# Designing a minibinder against an actinomycete sulfurtransferase

A tryptophan, with a second right beside it in the same helix, marks the binding site on this sulfurtransferase from Actinomycetes. Our 81-residue minibinder lays its β-strands across the pair. All structures and binding outcomes here are computed, not measured.

Target sequence: MSRRVLTTAAELRDLLGSDRPPAVLDVRWALGDPHGRDHYADGHIPGAVYVDLDTELAAPPSPRDGRHPLPDPDTFRSAVRRWGVREGQAVVVHDDLGNTAAARAWWLLRYAGLTDVTLLDGALGAWRAAGLPLETGIPAAPAPGDVVLRAGALPVTDADGAAELAADGL

Starting binder: RSTDDVTVRLRDEDGELVLEARSPSGASFAPEPLEDGVVVLVYRLVRNALQVALLRVPVGETVRVTFVDDGDVLSVPVTRS

Co-folded model of the target and the binder:
Amino acid sequence: MSRRVLTTAAELRDLLGSDRPPAVLDVRWALGDPHGRDHYADGHIPGAVYVDLDTELAAPPSPRDGRHPLPDPDTFRSAVRRWGVREGQAVVVHDDLGNTAAARAWWLLRYAGLTDVTLLDGALGAWRAAGLPLETGIPAAPAPGDVVLRAGALPVTDADGAAELAADGL
Amino acid sequence: RSTDDVTVRLRDEDGELVLEARSPSGASFAPEPLEDGVVVLVYRLVRNALQVALLRVPVGETVRVTFVDDGDVLSVPVTRS
């Protein structure tokens, strides 16, 4: 079964106009920039949900686990539902950093059992270059989603470190 | 501090594309073919630290990423389209 990694800006435009639009997650993180939410408010893909990498895609820093340890599984599940992700819904993830930050979200979602997760090819820059519309401001939170998550679901992962995450967290 | 030098090479062998990926630490790879190359998500989990990189590899090229054991994703040039 082929598993896509990328969705193009043109494809995402078409999907957003369809009867089953994807959830779009905007991981507006950059090292040394605490203003990601403000950058999101200044312009984001229509319907995209702001994701805070430091609190939703990571646990607090520690000397043992570094600056961005994996999040607690229950905290992550709550975040995914808070983003409004529904069971069976496609998810497109992007940032404004060449998908460096978005790749982490992609991994976490795939590891949690979502199979239809892609990165926006060229990230927000490609969307802008295509002249596609942006929304401004901070929209109301979406209705909570109902997606079902399970640990250890990456089909291409060597079992070493990933299997340890799967054992007991969900 | 330890490192893992991951390489990904895409070769054209008699009209068929062959992806070759090497990781001393056993990183995992999720490739997607493109018209003129491949994009590969490379990732590993070291204890509770995730390292992930997105690589765009043209046909005939080798791309290299170095993971460092401090828990963050290393920056790697990504071709935007």

The tryptophans are the target's W106 and W107. Each step changes the running best, initially the starting binder, and is compared with it. Changed residues always belong to the binder.

## The central strands and their edges

The L41→K, L45→M variant is predicted to bind the target far worse. Binder L41 rests against target A103 and W106, and binder L45 against target L70; the variant has no reliable pose. Burying a lysine's charge is a plausible cost, though the two changes cannot be separated.

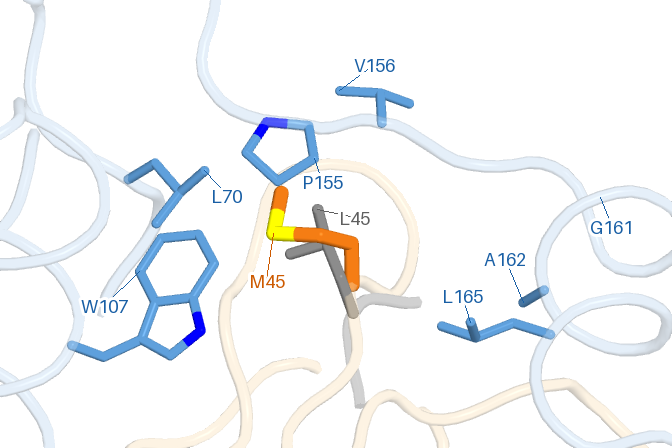
L45→M near target L70 and W107, with the old side chain gray, the new one orange and target residues blue. Each close-up shows one of several predicted models, with close polar atoms joined by dashes; only those that persist from model to model count as bonds in the text.

In this model, L50→F with D72→I appears to leave the binder much worse at binding. Binder L50 sits against target L70 and W107, while D72 touches target R67 and hydrogen-bonds to H68. No dependable pose emerges. Phenylalanine may crowd its site, and isoleucine's side chain cannot hydrogen-bond.

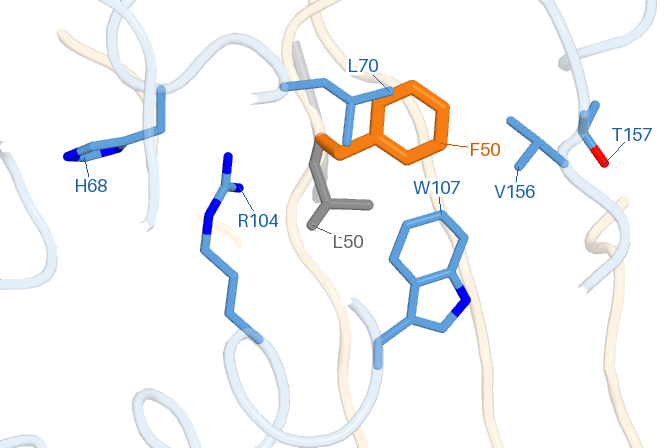
L50→F among target H68, L70, R104 and W107.

Consider E32→F with N48→M. Relative to the running best, predicted affinity falls sharply, and the binder's placement becomes uncertain. Binder E32 forms a salt bridge with target R4 and hydrogen-bonds to the backbone of V5 and L6. Binder N48 touches target D65 and bonds backbone to backbone with L70. The greasy replacements probably suit these polar edges poorly.

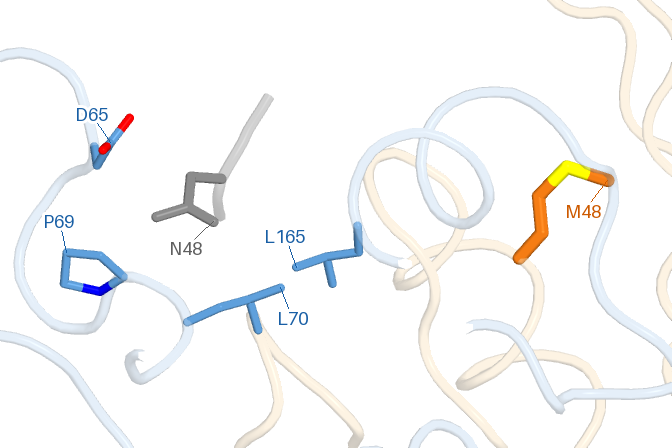
N48→M, laid onto the earlier design's pose, near target D65, P69 and L70.

L41→A with S81→H: a much worse binder by prediction, with no trustworthy pose. Binder S81 has no steady partner, so suspicion falls on position 41. Alanine, like lysine, may fail to supply leucine's hydrophobic cover for target A103 and W106.

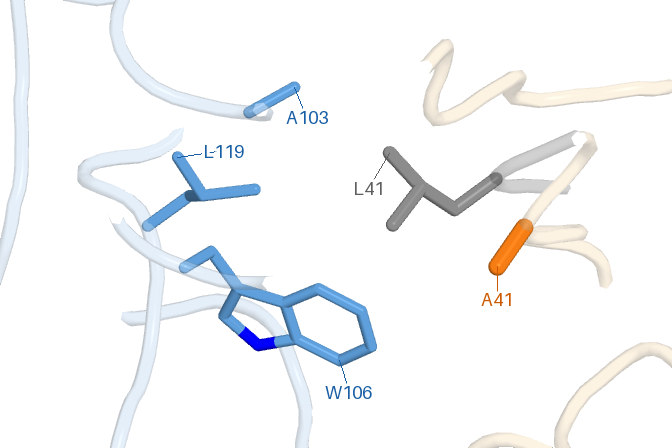
L41→A beside target A103, W106 and L119.

The Y43→L, N48→Y variant is expected to bind far worse. Binder Y43 lies against target W107 and L154, and N48 against target D65 and L70. Trading away a broad ring at one site and adding one in the loop could each spoil the fit, but the model offers no firm pose to examine.

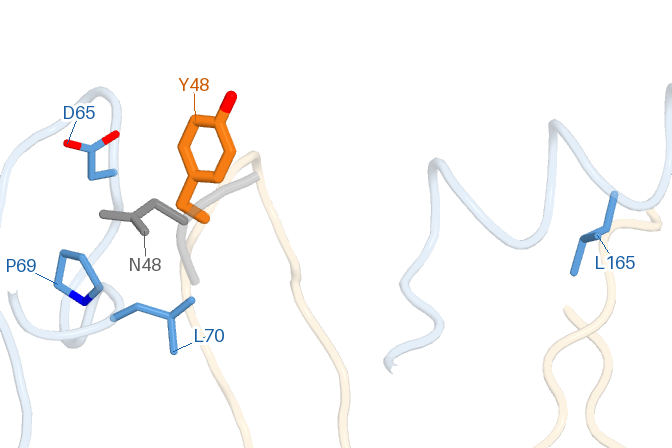
N48→Y near target D65, P69 and L70.

In this model, E32→L with V39→F appears to weaken binding greatly, leaving the pose unresolved. Leucine cannot reproduce glutamate's salt bridge to target R4. Phenylalanine may also be too large where binder V39 meets target L6.

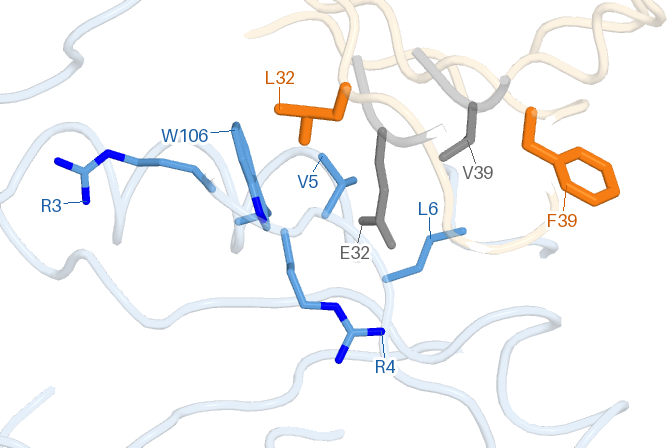
E32→L and V39→F, laid onto the earlier design's pose, beside target R4, V5 and L6.

## The rim near target L70 and D121

Consider L17→R with L45→R. Predicted affinity rises, and this variant becomes the running best. Binder position 17, previously without a steady contact, now grazes target A167. R45 keeps leucine's contact with target L70, plausibly because arginine's hydrocarbon stem can pack while its charged tip stays exposed. Either change could be responsible.

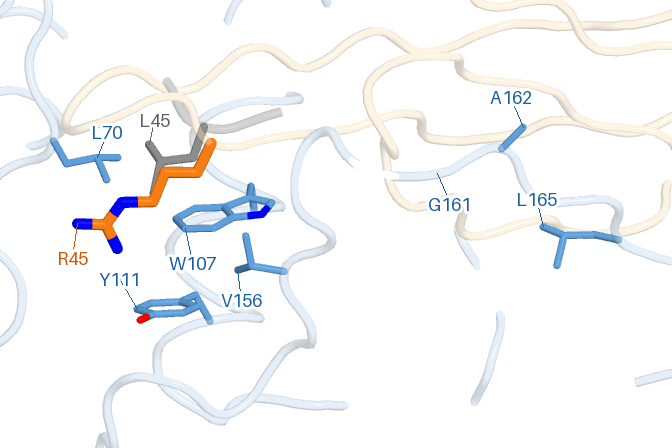
L45→R among target L70, W107 and Y111.

S23→D with R56→M: a worse binder in the model. Binder R56 forms a salt bridge with target D121, whereas methionine finds no steady partner. Binder D23 now brushes target A159, and binder V73 gains contact with target L53, but these apparently do not compensate.

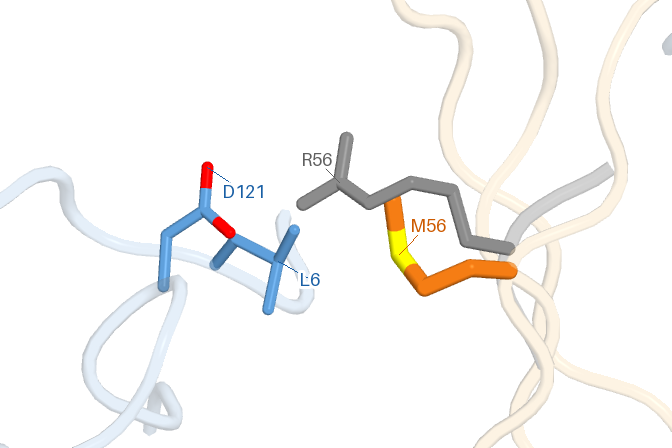
R56→M near target L6 and D121.

The G26→A, R56→K variant is predicted to bind worse. Binder position 26 has no steady contact either way. Lysine keeps the salt bridge to target D121, but binder V52 loses contact with target R4's distant counterpart in the helix, R104. Preserving the charge pair thus does not guarantee the same result.

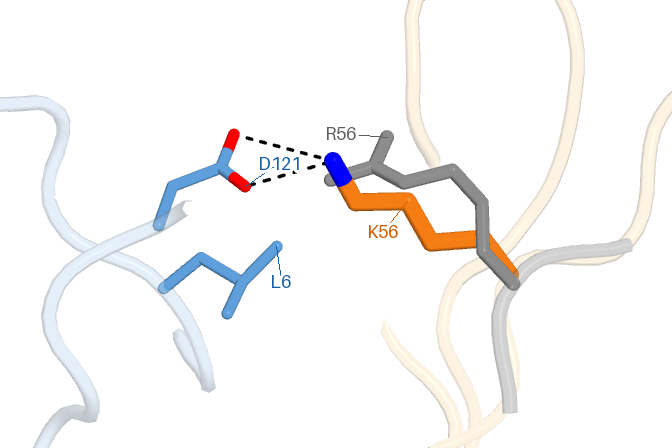
R56→K near target L6 and D121.

## The strands over the target's helix and N-terminus

In this model, V52→P with R56→A appears to leave the binder far worse at binding, with no credible pose. Binder V52 packs against target A103 and R104. Proline lacks a backbone NH and may distort that strand, while alanine gives up the salt bridge to target D121.

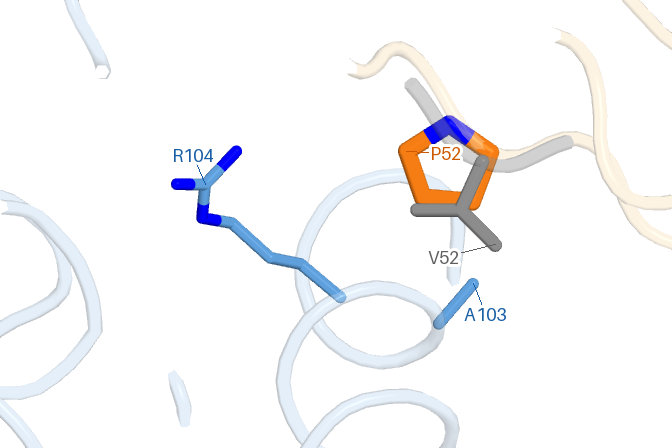
V52→P beside target A103 and R104.

Consider A21→M with V39→W. Computed affinity drops steeply. Binder position 21 stays without a steady contact, and W39 touches target L6 as valine did. However, the pose shifts: binder L41 loses target L119, and binder Y43 loses target L154. The large indole may be levering the sheet out of place.

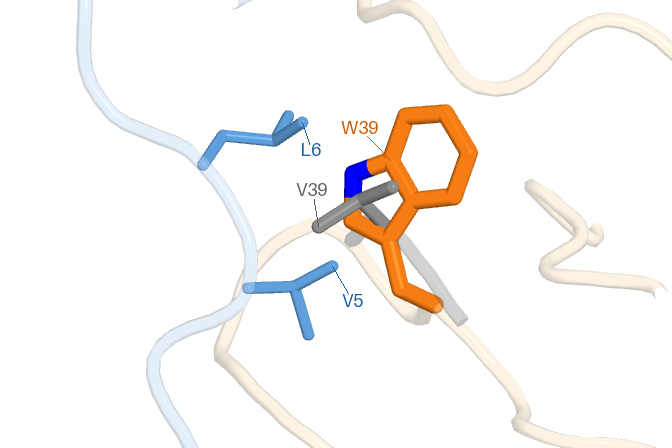
V39→W beside target V5 and L6.

P24→H with Y43→I: a far worse binder by prediction, and one the model cannot place reliably. Binder P24 has no steady partner. Y43 now packs against target W106, W107 and L154 and hydrogen-bonds to the backbone of P155. Isoleucine, like leucine earlier, lacks both ring and hydroxyl, which suggests tyrosine's chemistry matters here.

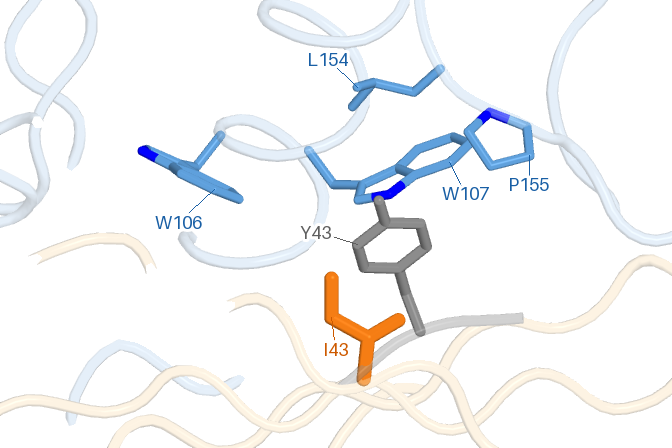
Y43→I among target W106, W107, L154 and P155.

## The target's C-terminal stretch and the flanking contacts

The L19→A, G37→D variant is expected to bind worse. Binder L19 reaches target A166, and the shorter alanine loses that contact. Position 37 has no steady partner before or after, while binder L41 gains contact with target A103. Lost packing at 19 may explain the result, though replacing a glycine can also strain a backbone.

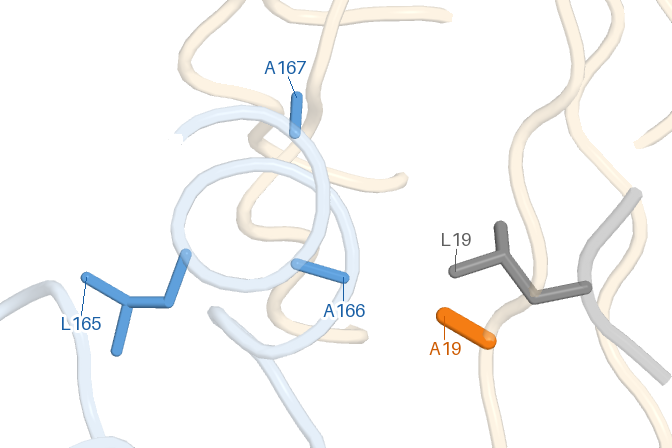
L19→A near target L165, A166 and A167.

In this model, A27→V with R56→Y appears to improve binding, and both changes enter the running best. Binder position 27 still only skims target T157, and now D158 too. Tyrosine replaces the salt bridge to target D121 with a hydrogen bond. Elsewhere, binder F29 gains contact with target A162, and binder P33 with target G169. A rigid ring with a polar tip may suit position 56, but its contribution is not isolated.

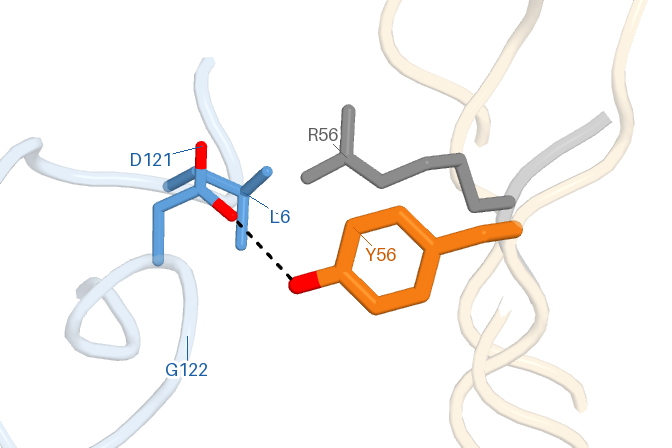
R56→Y near target L6, D121 and G122.

Consider V27→T with P77→R. Predicted affinity is raised, making this the running best. Binder T27 lightly touches target T157 and A159, where valine brushed T157 and D158. Position 77 has no steady target contact in either form. These contacts do not explain the gain.

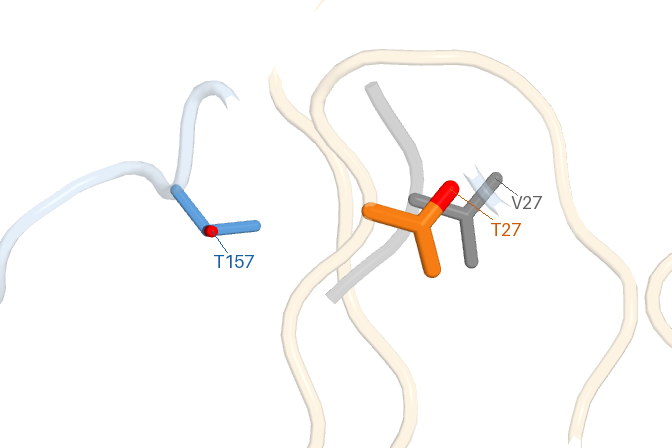
V27→T beside target T157.

L19→Q with E32→F: a much worse binder in the model, with no settled pose. Glutamine puts a polar group where binder L19 now meets target L165. Phenylalanine again removes the glutamate that binds target R4 and the backbone of V5 and L6. Every hydrophobic replacement of E32 has fared badly, although always alongside another change.

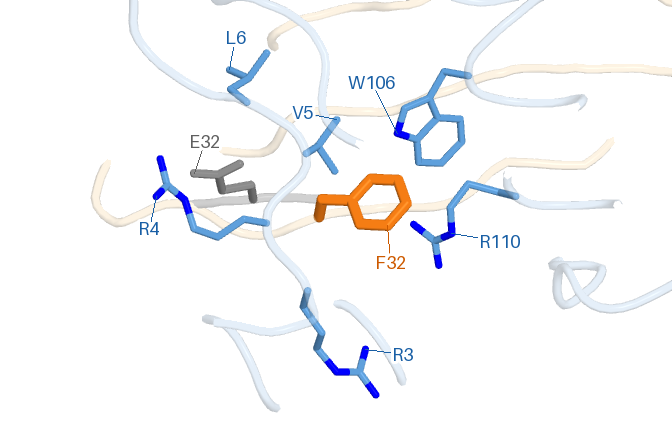
E32→F near target R4, V5 and L6.

The S23→T, Y56→G variant is predicted to bind far worse. Binder position 23 has no steady contact either way. Glycine loses Y56's packing against target L6 and its hydrogen bond to D121. The pose shifts, and binder L41, Y43 and N48 lose their respective links to target L119, W106 and D65. This suggests that position 56 helps seat the whole sheet.

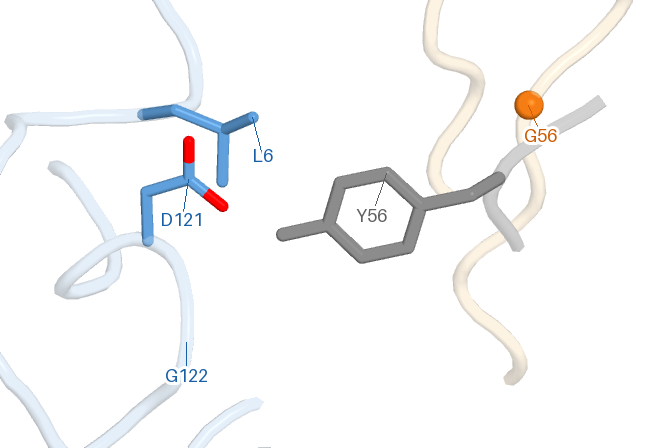
Y56→G near target L6, D121 and G122.

## What this target wants from a binder

The overall best design carries L17→R, A27→T (by way of valine), L45→R, R56→Y and P77→R. It is predicted to bind far better than the starting binder, with a confidently modelled interface.

Final binder: RSTDDVTVRLRDEDGERVLEARSPSGTSFAPEPLEDGVVVLVYRRVRNALQVALLYVPVGETVRVTFVDDGDVLSVRVTRS

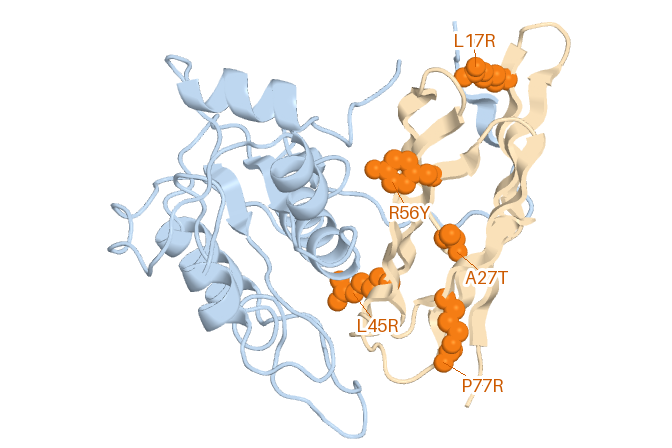
The whole final complex, with the target pale blue, the binder pale orange and side chains that differ from the start as orange spheres.

The predictions favor a hydrophobic centre: binder L41, L50, V52 and L54 over target A103, R104, W106, W107 and L119, with tyrosine at 43 against both tryptophans. They favor a compact valine at 39 against target L6, and leucine at 19 against target L165.

At the edges, they favor polar partners. Binder E32 pairs with target R4 and the nearby backbone, N48 with target D65 and the L70 backbone, and D72 with target R67. Binder R45 packs against target L70 and hydrogen-bonds to Y111, while Y56 similarly packs against target L6 and hydrogen-bonds to D121.

Because changes came in pairs, individual preferences remain inferences. The predictions argue against charge or lost bulk at 41, large rings at 39 or 50, aliphatic replacements at 43, and proline at 52. They also disfavor hydrophobic residues at 32, 48 or 72, and side chains at 56 that cannot bond to target D121.